# A nanobody against magnesium-dependent phosphatase 1

The starting design is a nanobody that rests all three binding loops, CDR1, CDR2 and CDR3, on magnesium-dependent phosphatase 1 from Acanthoscelides obtectus, or possibly one domain of it.

Target sequence: METRLKLIAFDLDYTLWPFRLDTDVVAPFQKRSNGNIVDSKGTKLNCYHEVPGILKSLDEDGFILAIVSRIAKTKAARQLLEIIGWDSFFSFKEIYPGHKSLHFQRIKDQSKIDYHEMLFFDDEHLLTIL

Starting nanobody: EVQLQESGGGLVQAGGSLRLSCAASGRTRKILWYGWFRQAPGKEREFVAEISRFSDKTYYADSVKGRFTISRDNAKNTVYLQMNSLKPEDTAVYYCAALLSADSDEYYWGQGTQVTVSS

Predicted structure:
């Protein structure tokens, strides 16, 4: 069997966006007519400018993309992904507290992609799931 | 974003065999599961079989276990349904299906191919 990556998973906080969703911003979010995304207090959300291009490139290369995140405000995180326009990139959005091993177990069970075929990015660096 | 086209349907006598094919195009590398469903006249569409795009894991409806085999060829973006020991109750329109997201119940569907089993 060929050993190659099939799925790339991303954390959210300090990986796809430069803040902690549970603590630094207040849902719900909205996109204003000028393109700015704000929280319910009017705080402008700044995202990493490289991320849209990275997600698009990986999607076009045929990787299954997933979110693996311990954020407790799951509905808010999903809303923000939708408003930014990233929701459709991800085949899995595992967003809830707990050990990330559960998140990856659910992805494996639902896709039958083995752990050694997964790669995980977070703010602490590249991690290959074996 | 995925298009599915079935072929291989037709008329066959009870006890006979048919092999259905389904060619996928578009964003085929994002497919998680291929499936076959069928719909007999006046009945709801029912699950027949499914296969993972990433492993050999398969599932079958009880009514077809041991008679039908789903398989795939990822290089050709094609899924197959080998139907053996056909019965008149297998008469239906057979639909190819693809699932791209675990968060959605939305399948992409083919146009369907008629299978008619005469006694």
């Amino acid at each position: 069997m060929e050993t190659r990556l099939k799925l790339i998973a991303f954390d959210l906080d300090y990986t796809l966006w430069p803040f902690r969703l549970d603590t630094d911003v207040v849902a719900p979010f909205q996109k204003r007519s000028n393109g700015n995304i704000v929280d319910s207090k009017g705080t402008k959300l700044n995202c990493y400018h490289e991320v849209p291009g990275i997600l698009k490139s990986l999607d076009e290369d045929g990787f299954i993309l997933a979110i693996v995140s311990r954020i407790a405000k799951t509905k808010a995180a999903r809303q923000l992904l939708e408003i930014i326009g990233w929701d459709s990139f991800f085949s899995f959005k595992e967003i809830y507290p707990g050990h990330k091993s559960l998140h990856f177990q659910r992805i494996k069970d639902q896709s039958k992609i083995d752990y050694h075929e997964m790669l995980f990015f977070d703010d602490e660096h590249l991690l290959t799931i074996l | 974003e995925v298009q599915l086209q079935e072929s291989g349907g037709g008329l066959v006598q009870a006890g006979g065999s048919l092999r259905l094919s389904c060619a996928a195009s578009g964003r085929t590398r994002k497919i998680l599961w291929y499936g076959w469903f069928r719909q007999a006249p006046g009945k709801e569409r029912e699950f027949v079989a499914e296969i993972s795009r990433f492993s050999d894991k398969t599932y079958y409806a009880d009514s077809v276990k041991g008679r039908f085999t789903i398989s795939r060829d990822n290089a050709k973006n094609t899924v197959y349904l080998q139907m053996n020991s056909l019965k008149p109750e297998d008469t239906a329109v057979y639909y190819c299906a693809a699932l791209l997201s675990a968060d959605s119940d939305e399948y992409y569907w083919g146009q369907g191919t008629q299978v008619t089993v005469s006694s």

Every structure and outcome here is a prediction from computed models, not a measurement. Residues are numbered sequentially along each chain, without an antibody numbering scheme.

In CDR1, Arg27 and Lys30 form salt bridges with target Asp59, Leu32 lies on target Ile64 and Phe92, and Trp33 reaches target Gln110 and Lys112. CDR2 gathers around that lysine and sets Phe54 against target Lys6, Ile64 and Ile113. In CDR3, Leu100 and Ala102 hydrogen-bond through their backbones to target Ser91, while Asp103 pairs with target Arg78 and Lys93. This design is the current lead as the rounds begin.

## CDR1 along the target's surface

Round 1 puts valine in place of Leu32, which touches target Ile64 and Phe92. The valine form is predicted to perform worse than the current lead. The model finds no reliable pose for it, but the shorter side chain may fail to reach this hydrophobic patch.

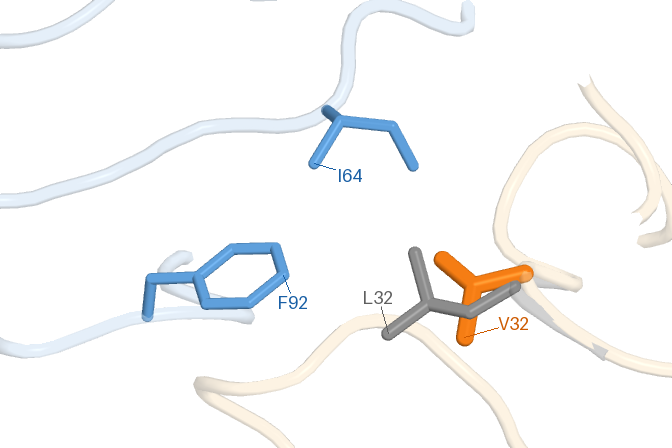
Valine in place of Leu32, overlaid on the earlier pose near target Ile64 and Phe92, with the old side chain gray, the new one orange and target residues blue. Here and below, any dashes link polar atoms that lie close in one sampled model; the text counts only contacts that most of the models share.

Round 2 tries tyrosine in place of Arg29, which rests against target Gly62. The computed binding call is essentially no change, so the lead stays. Tyrosine lies on the same glycine, suggesting that this contact needs no positive charge.

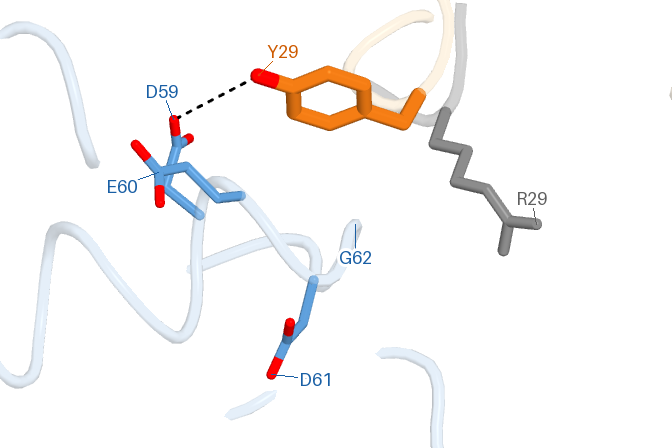
Tyrosine in place of Arg29, with target Asp59, Glu60, Asp61 and Gly62.

Round 3 places isoleucine in place of Leu32, again over target Ile64 and Phe92. With isoleucine, predicted binding comes out weaker than for the current lead, and the pose is uncertain. Isoleucine matches leucine in size but, like valine, branches next to the backbone, so shape probably matters here.

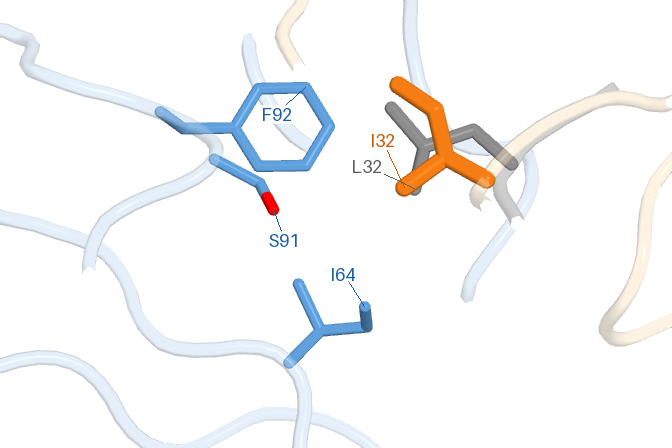
Isoleucine in place of Leu32, with target Ile64, Ser91 and Phe92.

## CDR2 and CDR3 among the target's basic residues

Round 4 combines threonine in place of Phe54 with leucine in place of Ala102. The phenylalanine contacts target Lys6, Ile64 and Ile113; the alanine bonds to the backbone of target Ser91 and touches target Phe92. Modified this way, the binder's predicted affinity falls. No dependable pose emerges, and lost ring packing cannot be separated from possible crowding by leucine.

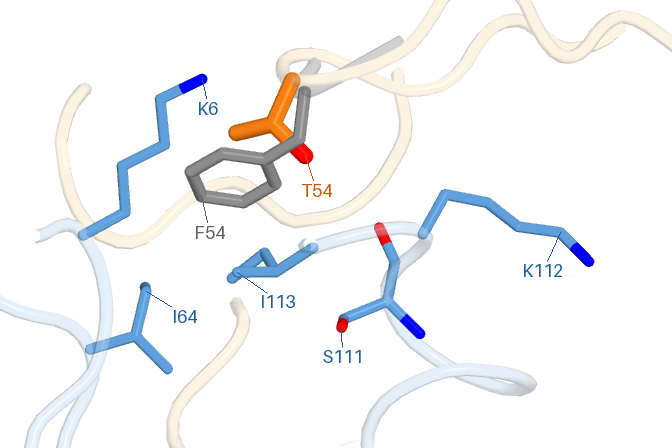
Threonine in place of Phe54, overlaid on the earlier pose near target Lys6, Ile64, Lys112 and Ile113.

Round 5 has tyrosine in place of Ser55, which only grazes target Lys112. The binder bearing tyrosine is expected to engage less tightly than the current lead. A large ring may not fit here, though without a trustworthy pose that remains a guess.

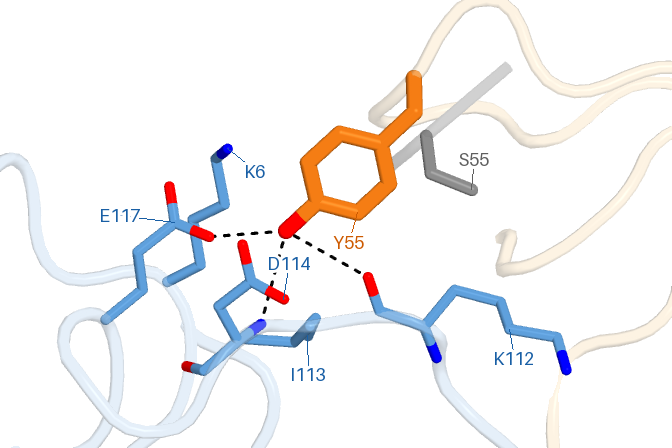
Tyrosine in place of Ser55, with target Lys6, Lys112, Ile113, Asp114 and Glu117.

Round 6 puts arginine in place of Asp103, the partner of target Arg78 and Lys93. The arginine form performs worse than the current lead in the prediction. Its placement is unresolved, but reversing the charge presumably turns attraction into repulsion.

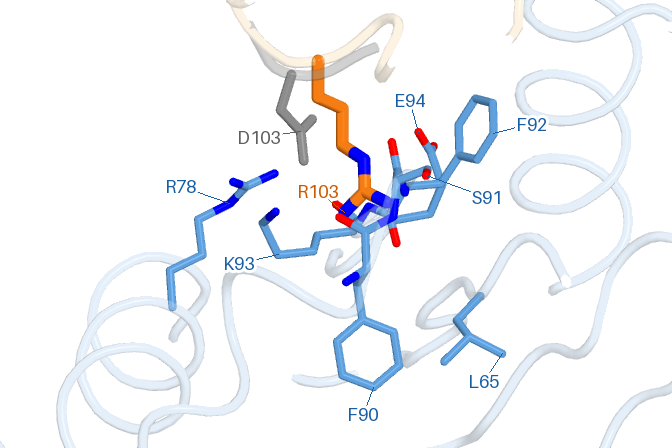
Arginine in place of Asp103, overlaid on the earlier pose near target Arg78, Ser91, Phe92 and Lys93.

Round 7 tests aspartate in place of Phe54, the ring against target Lys6, Ile64 and Ile113. The predicted binding call is a loss, with no settled pose. Despite the nearby lysines, a small acid probably cannot replace the ring's packing on the isoleucines.

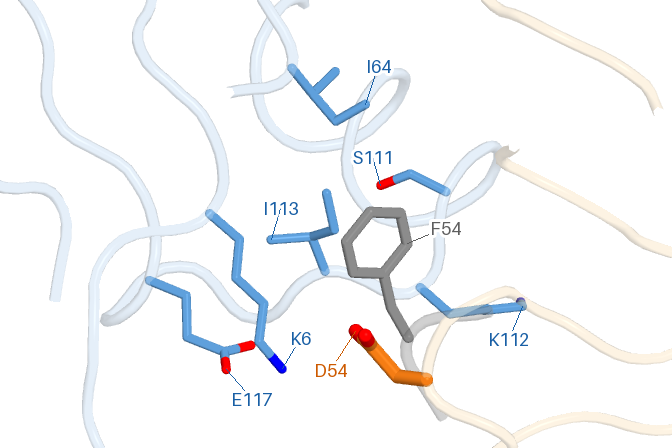
Aspartate in place of Phe54, overlaid on the earlier pose near target Lys6, Ile64, Lys112 and Ile113.

Round 8 brings alanine in place of Ser52 and asparagine in place of Ser101. Ser52 hydrogen-bonds to the backbone of target Ser111 and touches target Lys112, while Ser101 brushes target Ser91. With both edits, modelled binding comes out stronger, and this becomes the current lead.

Alanine gives up the hydrogen bond but stays against the lysine, and asparagine only skims target Phe90, Ser91 and Lys93. The binder's Asp103 gains packing and a hydrogen bond to the backbone of target Lys93, though it also nears the like-charged target Glu94. CDR3 may be seated better, but neither edit can be credited alone.

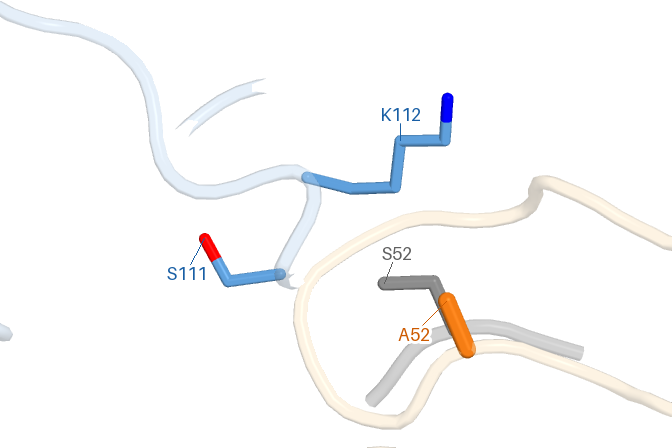
Alanine in place of Ser52, with target Ser111 and Lys112.

Round 9 pairs aspartate in place of Lys57, which lies against target Lys112, with lysine in place of Tyr107, which makes no lasting target contact. Through these edits, predicted affinity rises sharply, and both pass into the current lead.

Asp57 keeps the packing and adds a salt bridge to target Lys112, while Lys107 remains out of contact. Exchanging like charges for opposite ones is the likely explanation, although the edits are not tested separately.

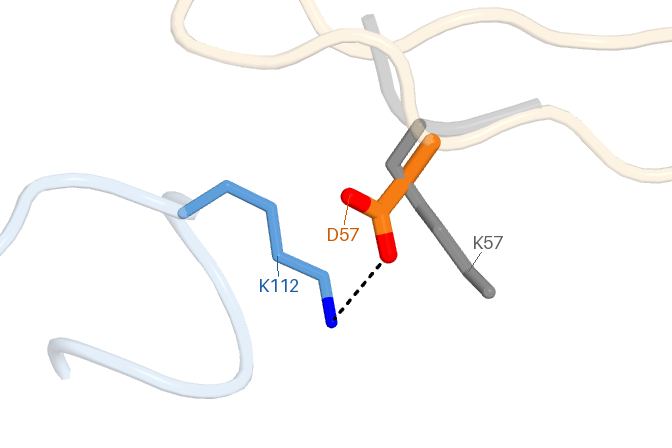
Aspartate in place of Lys57, with target Lys112.

## CDR3 and the stretch around target Ser91

Round 10 puts glycine in place of Asp105, which has no stable contact with the target. The binder bearing glycine is predicted to engage more tightly, and it becomes the current lead.

Glycine makes no steady contact either. The binder's Asp103, however, trades its hydrogen bond to the backbone of target Lys93 for a backbone-to-backbone bond with target Ser91, and moves away from target Glu94. Binder Arg29 loses a bond it had been making to the backbone of target Glu60. Glycine's flexibility may let CDR3 settle more comfortably.

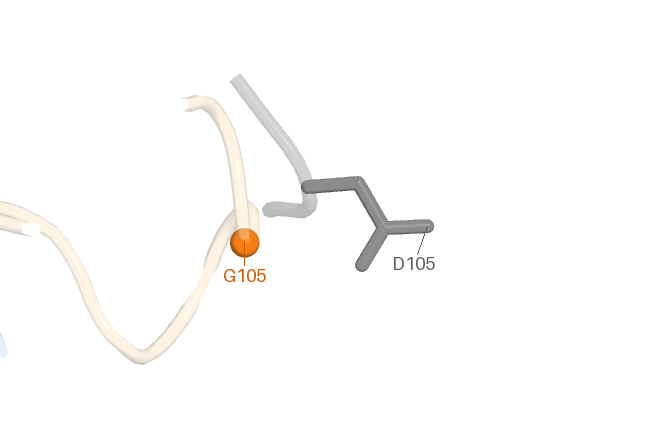
Glycine in place of Asp105, with no target residue near enough to draw.

Round 11 tries glutamate in place of Asp103, which now combines salt bridges to target Arg78 and Lys93 with the bond to target Ser91. The glutamate form is predicted to perform far worse than the current lead.

It keeps the bridge to target Arg78 but loses both the bridge to Lys93 and the Ser91 bond, and approaches target Glu94. Packing on target Phe92, a bond to the Lys93 backbone and the return of binder Arg29's bond to target Glu60 apparently do not compensate. Length seems to matter as well as charge.

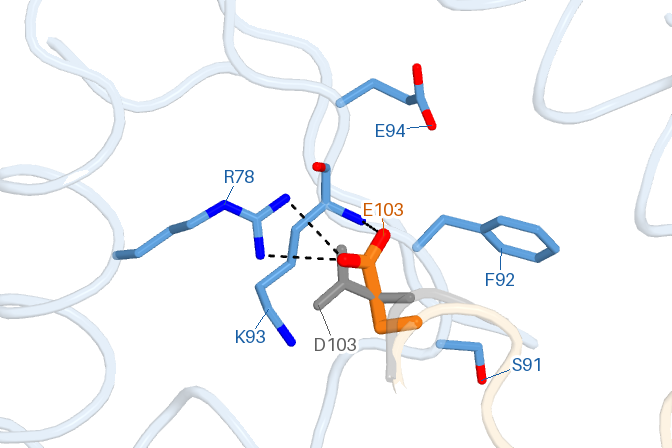
Glutamate in place of Asp103, with target Arg78, Ser91, Phe92, Lys93 and Glu94.

## CDR1 and its neighbouring loops

Round 12 has glutamate in place of Arg27, which forms a salt bridge with target Asp59. The computed binding call is a loss against the current lead. Acid now faces acid, and repulsion is the probable cause. Binder Lys30 also exchanges its hydrogen bond to the backbone of target Phe63 for contact with target Ile64.

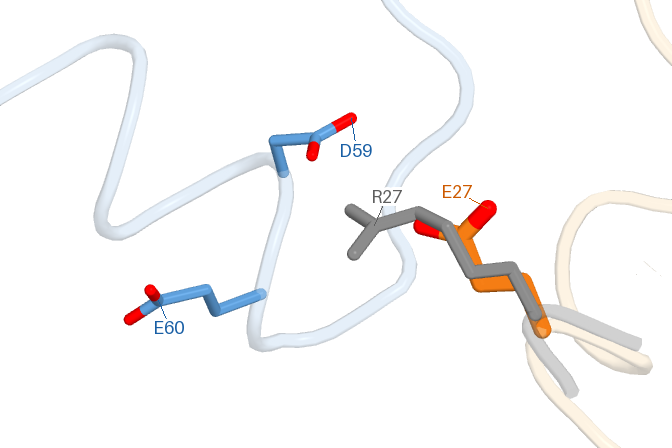
Glutamate in place of Arg27, with target Asp59 and Glu60.

Round 13 combines arginine in place of Trp33 with valine in place of Phe54. The tryptophan bonds to the backbone of target Gln110 and lies on target Lys112; the phenylalanine covers target Lys6, Ile64 and Ile113. With these edits, predicted binding comes out much weaker than for the current lead.

Arginine scarcely reaches target Gln110, and valine touches target Lys6, Lys112 and Ile113 but misses Ile64. Losing either aromatic surface could account for the drop.

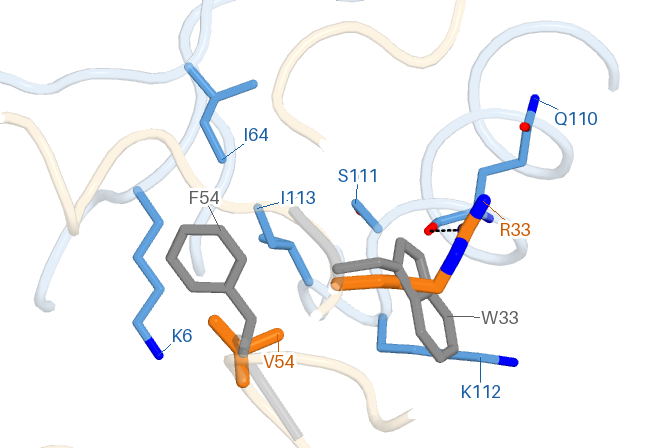
Arginine in place of Trp33 and valine in place of Phe54, with target Lys6, Ile64, Gln110, Lys112 and Ile113.

Round 14 puts tyrosine in place of both Leu32, on target Ile64 and Phe92, and Trp33, on target Gln110 and Lys112. So modified, the binder's expected affinity falls steeply.

Tyr32 meets target Phe92 and Gln110 but leaves Ile64, and Tyr33 keeps the lysine contact without the hydrogen bond. Binder Lys30 leaves target Gly62 and bonds to the backbone of target Phe89, while binder Asp103 loses its bond to target Ser91. The pair appears to disturb the fit beyond CDR1.

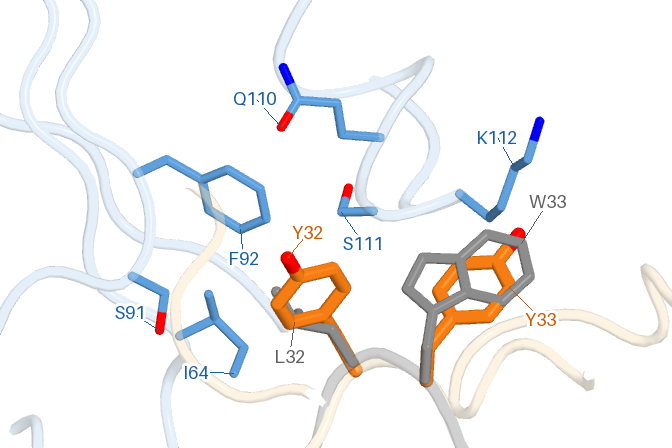
Tyrosines in place of Leu32 and Trp33, with target Ile64, Phe92, Gln110 and Lys112.

Round 15 tests leucine in place of Arg29, which now bonds to the backbone of target Asp61 besides touching target Gly62. The binder bearing leucine is predicted to engage about as tightly as the current lead, which stays. Only the glycine contact remains, so the hydrogen bond seems to contribute little.

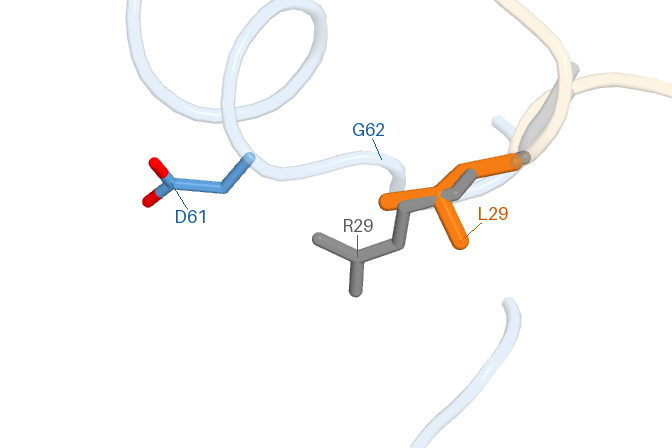
Leucine in place of Arg29, with target Asp61 and Gly62.

Round 16 joins asparagine in place of Phe54, on target Lys6, Ile64 and Ile113, with tryptophan in place of Asp103, which holds target Arg78, Ser91 and Lys93. This form is predicted to perform worse than the current lead.

Asparagine retains only target Ile113. Tryptophan spreads over target Asp87, Ser91, Phe92 and Lys93 and bonds to the backbone of target Phe90, but forms no salt bridge. That broader contact seemingly cannot offset the combined losses.

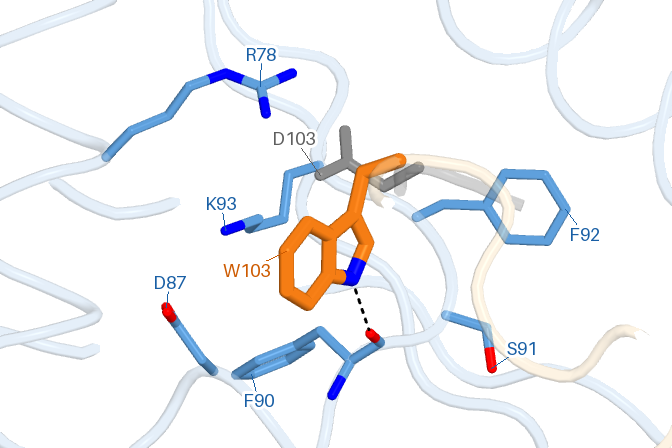
Tryptophan in place of Asp103, with target Arg78, Asp87, Phe90, Ser91, Phe92 and Lys93.

## The interface as a whole

The best design is the lead from round 10, carrying Ala52, Asp57, Asn101, Gly105 and Lys107. It is predicted to bind far better than the start, and its interface is modelled with confidence.

Final nanobody: EVQLQESGGGLVQAGGSLRLSCAASGRTRKILWYGWFRQAPGKEREFVAEIARFSDDTYYADSVKGRFTISRDNAKNTVYLQMNSLKPEDTAVYYCAALLNADSGEKYWGQGTQVTVSS

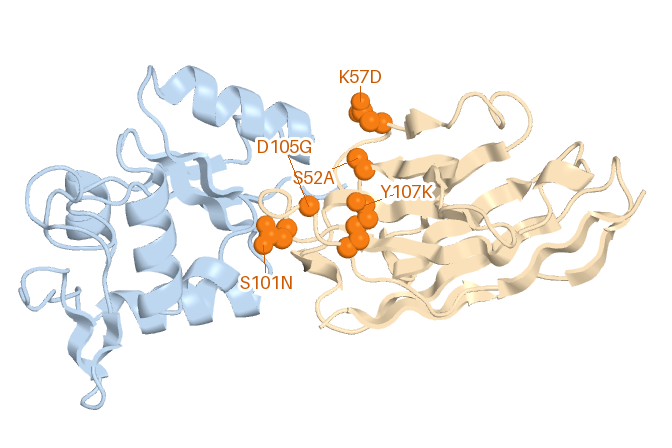
The final complex, with the target pale blue, the binder pale orange and side chains that differ from the start as orange spheres.

The predictions favor matching the target's charges: basic binder residues at 27 and 30 facing target Asp59, aspartate at 57 facing target Lys112, and aspartate specifically at 103 between target Arg78 and Lys93. Between these, they favor binder Leu32 and Phe54 on the hydrophobic surface around target Ile64, with Trp33 beside target Gln110 and Lys112. Positions 30 and 57 and Trp33 are never varied alone, so their case rests more on contacts.

CDR3 fares best with its backbone bonded to target Ser91 and a glycine at 105, while binder position 29 accepts arginine, tyrosine or leucine. The predictions argue against like charges across the interface, reshaping Leu32, shrinking Phe54, a bulky ring at 55, and even a slightly longer acid at 103.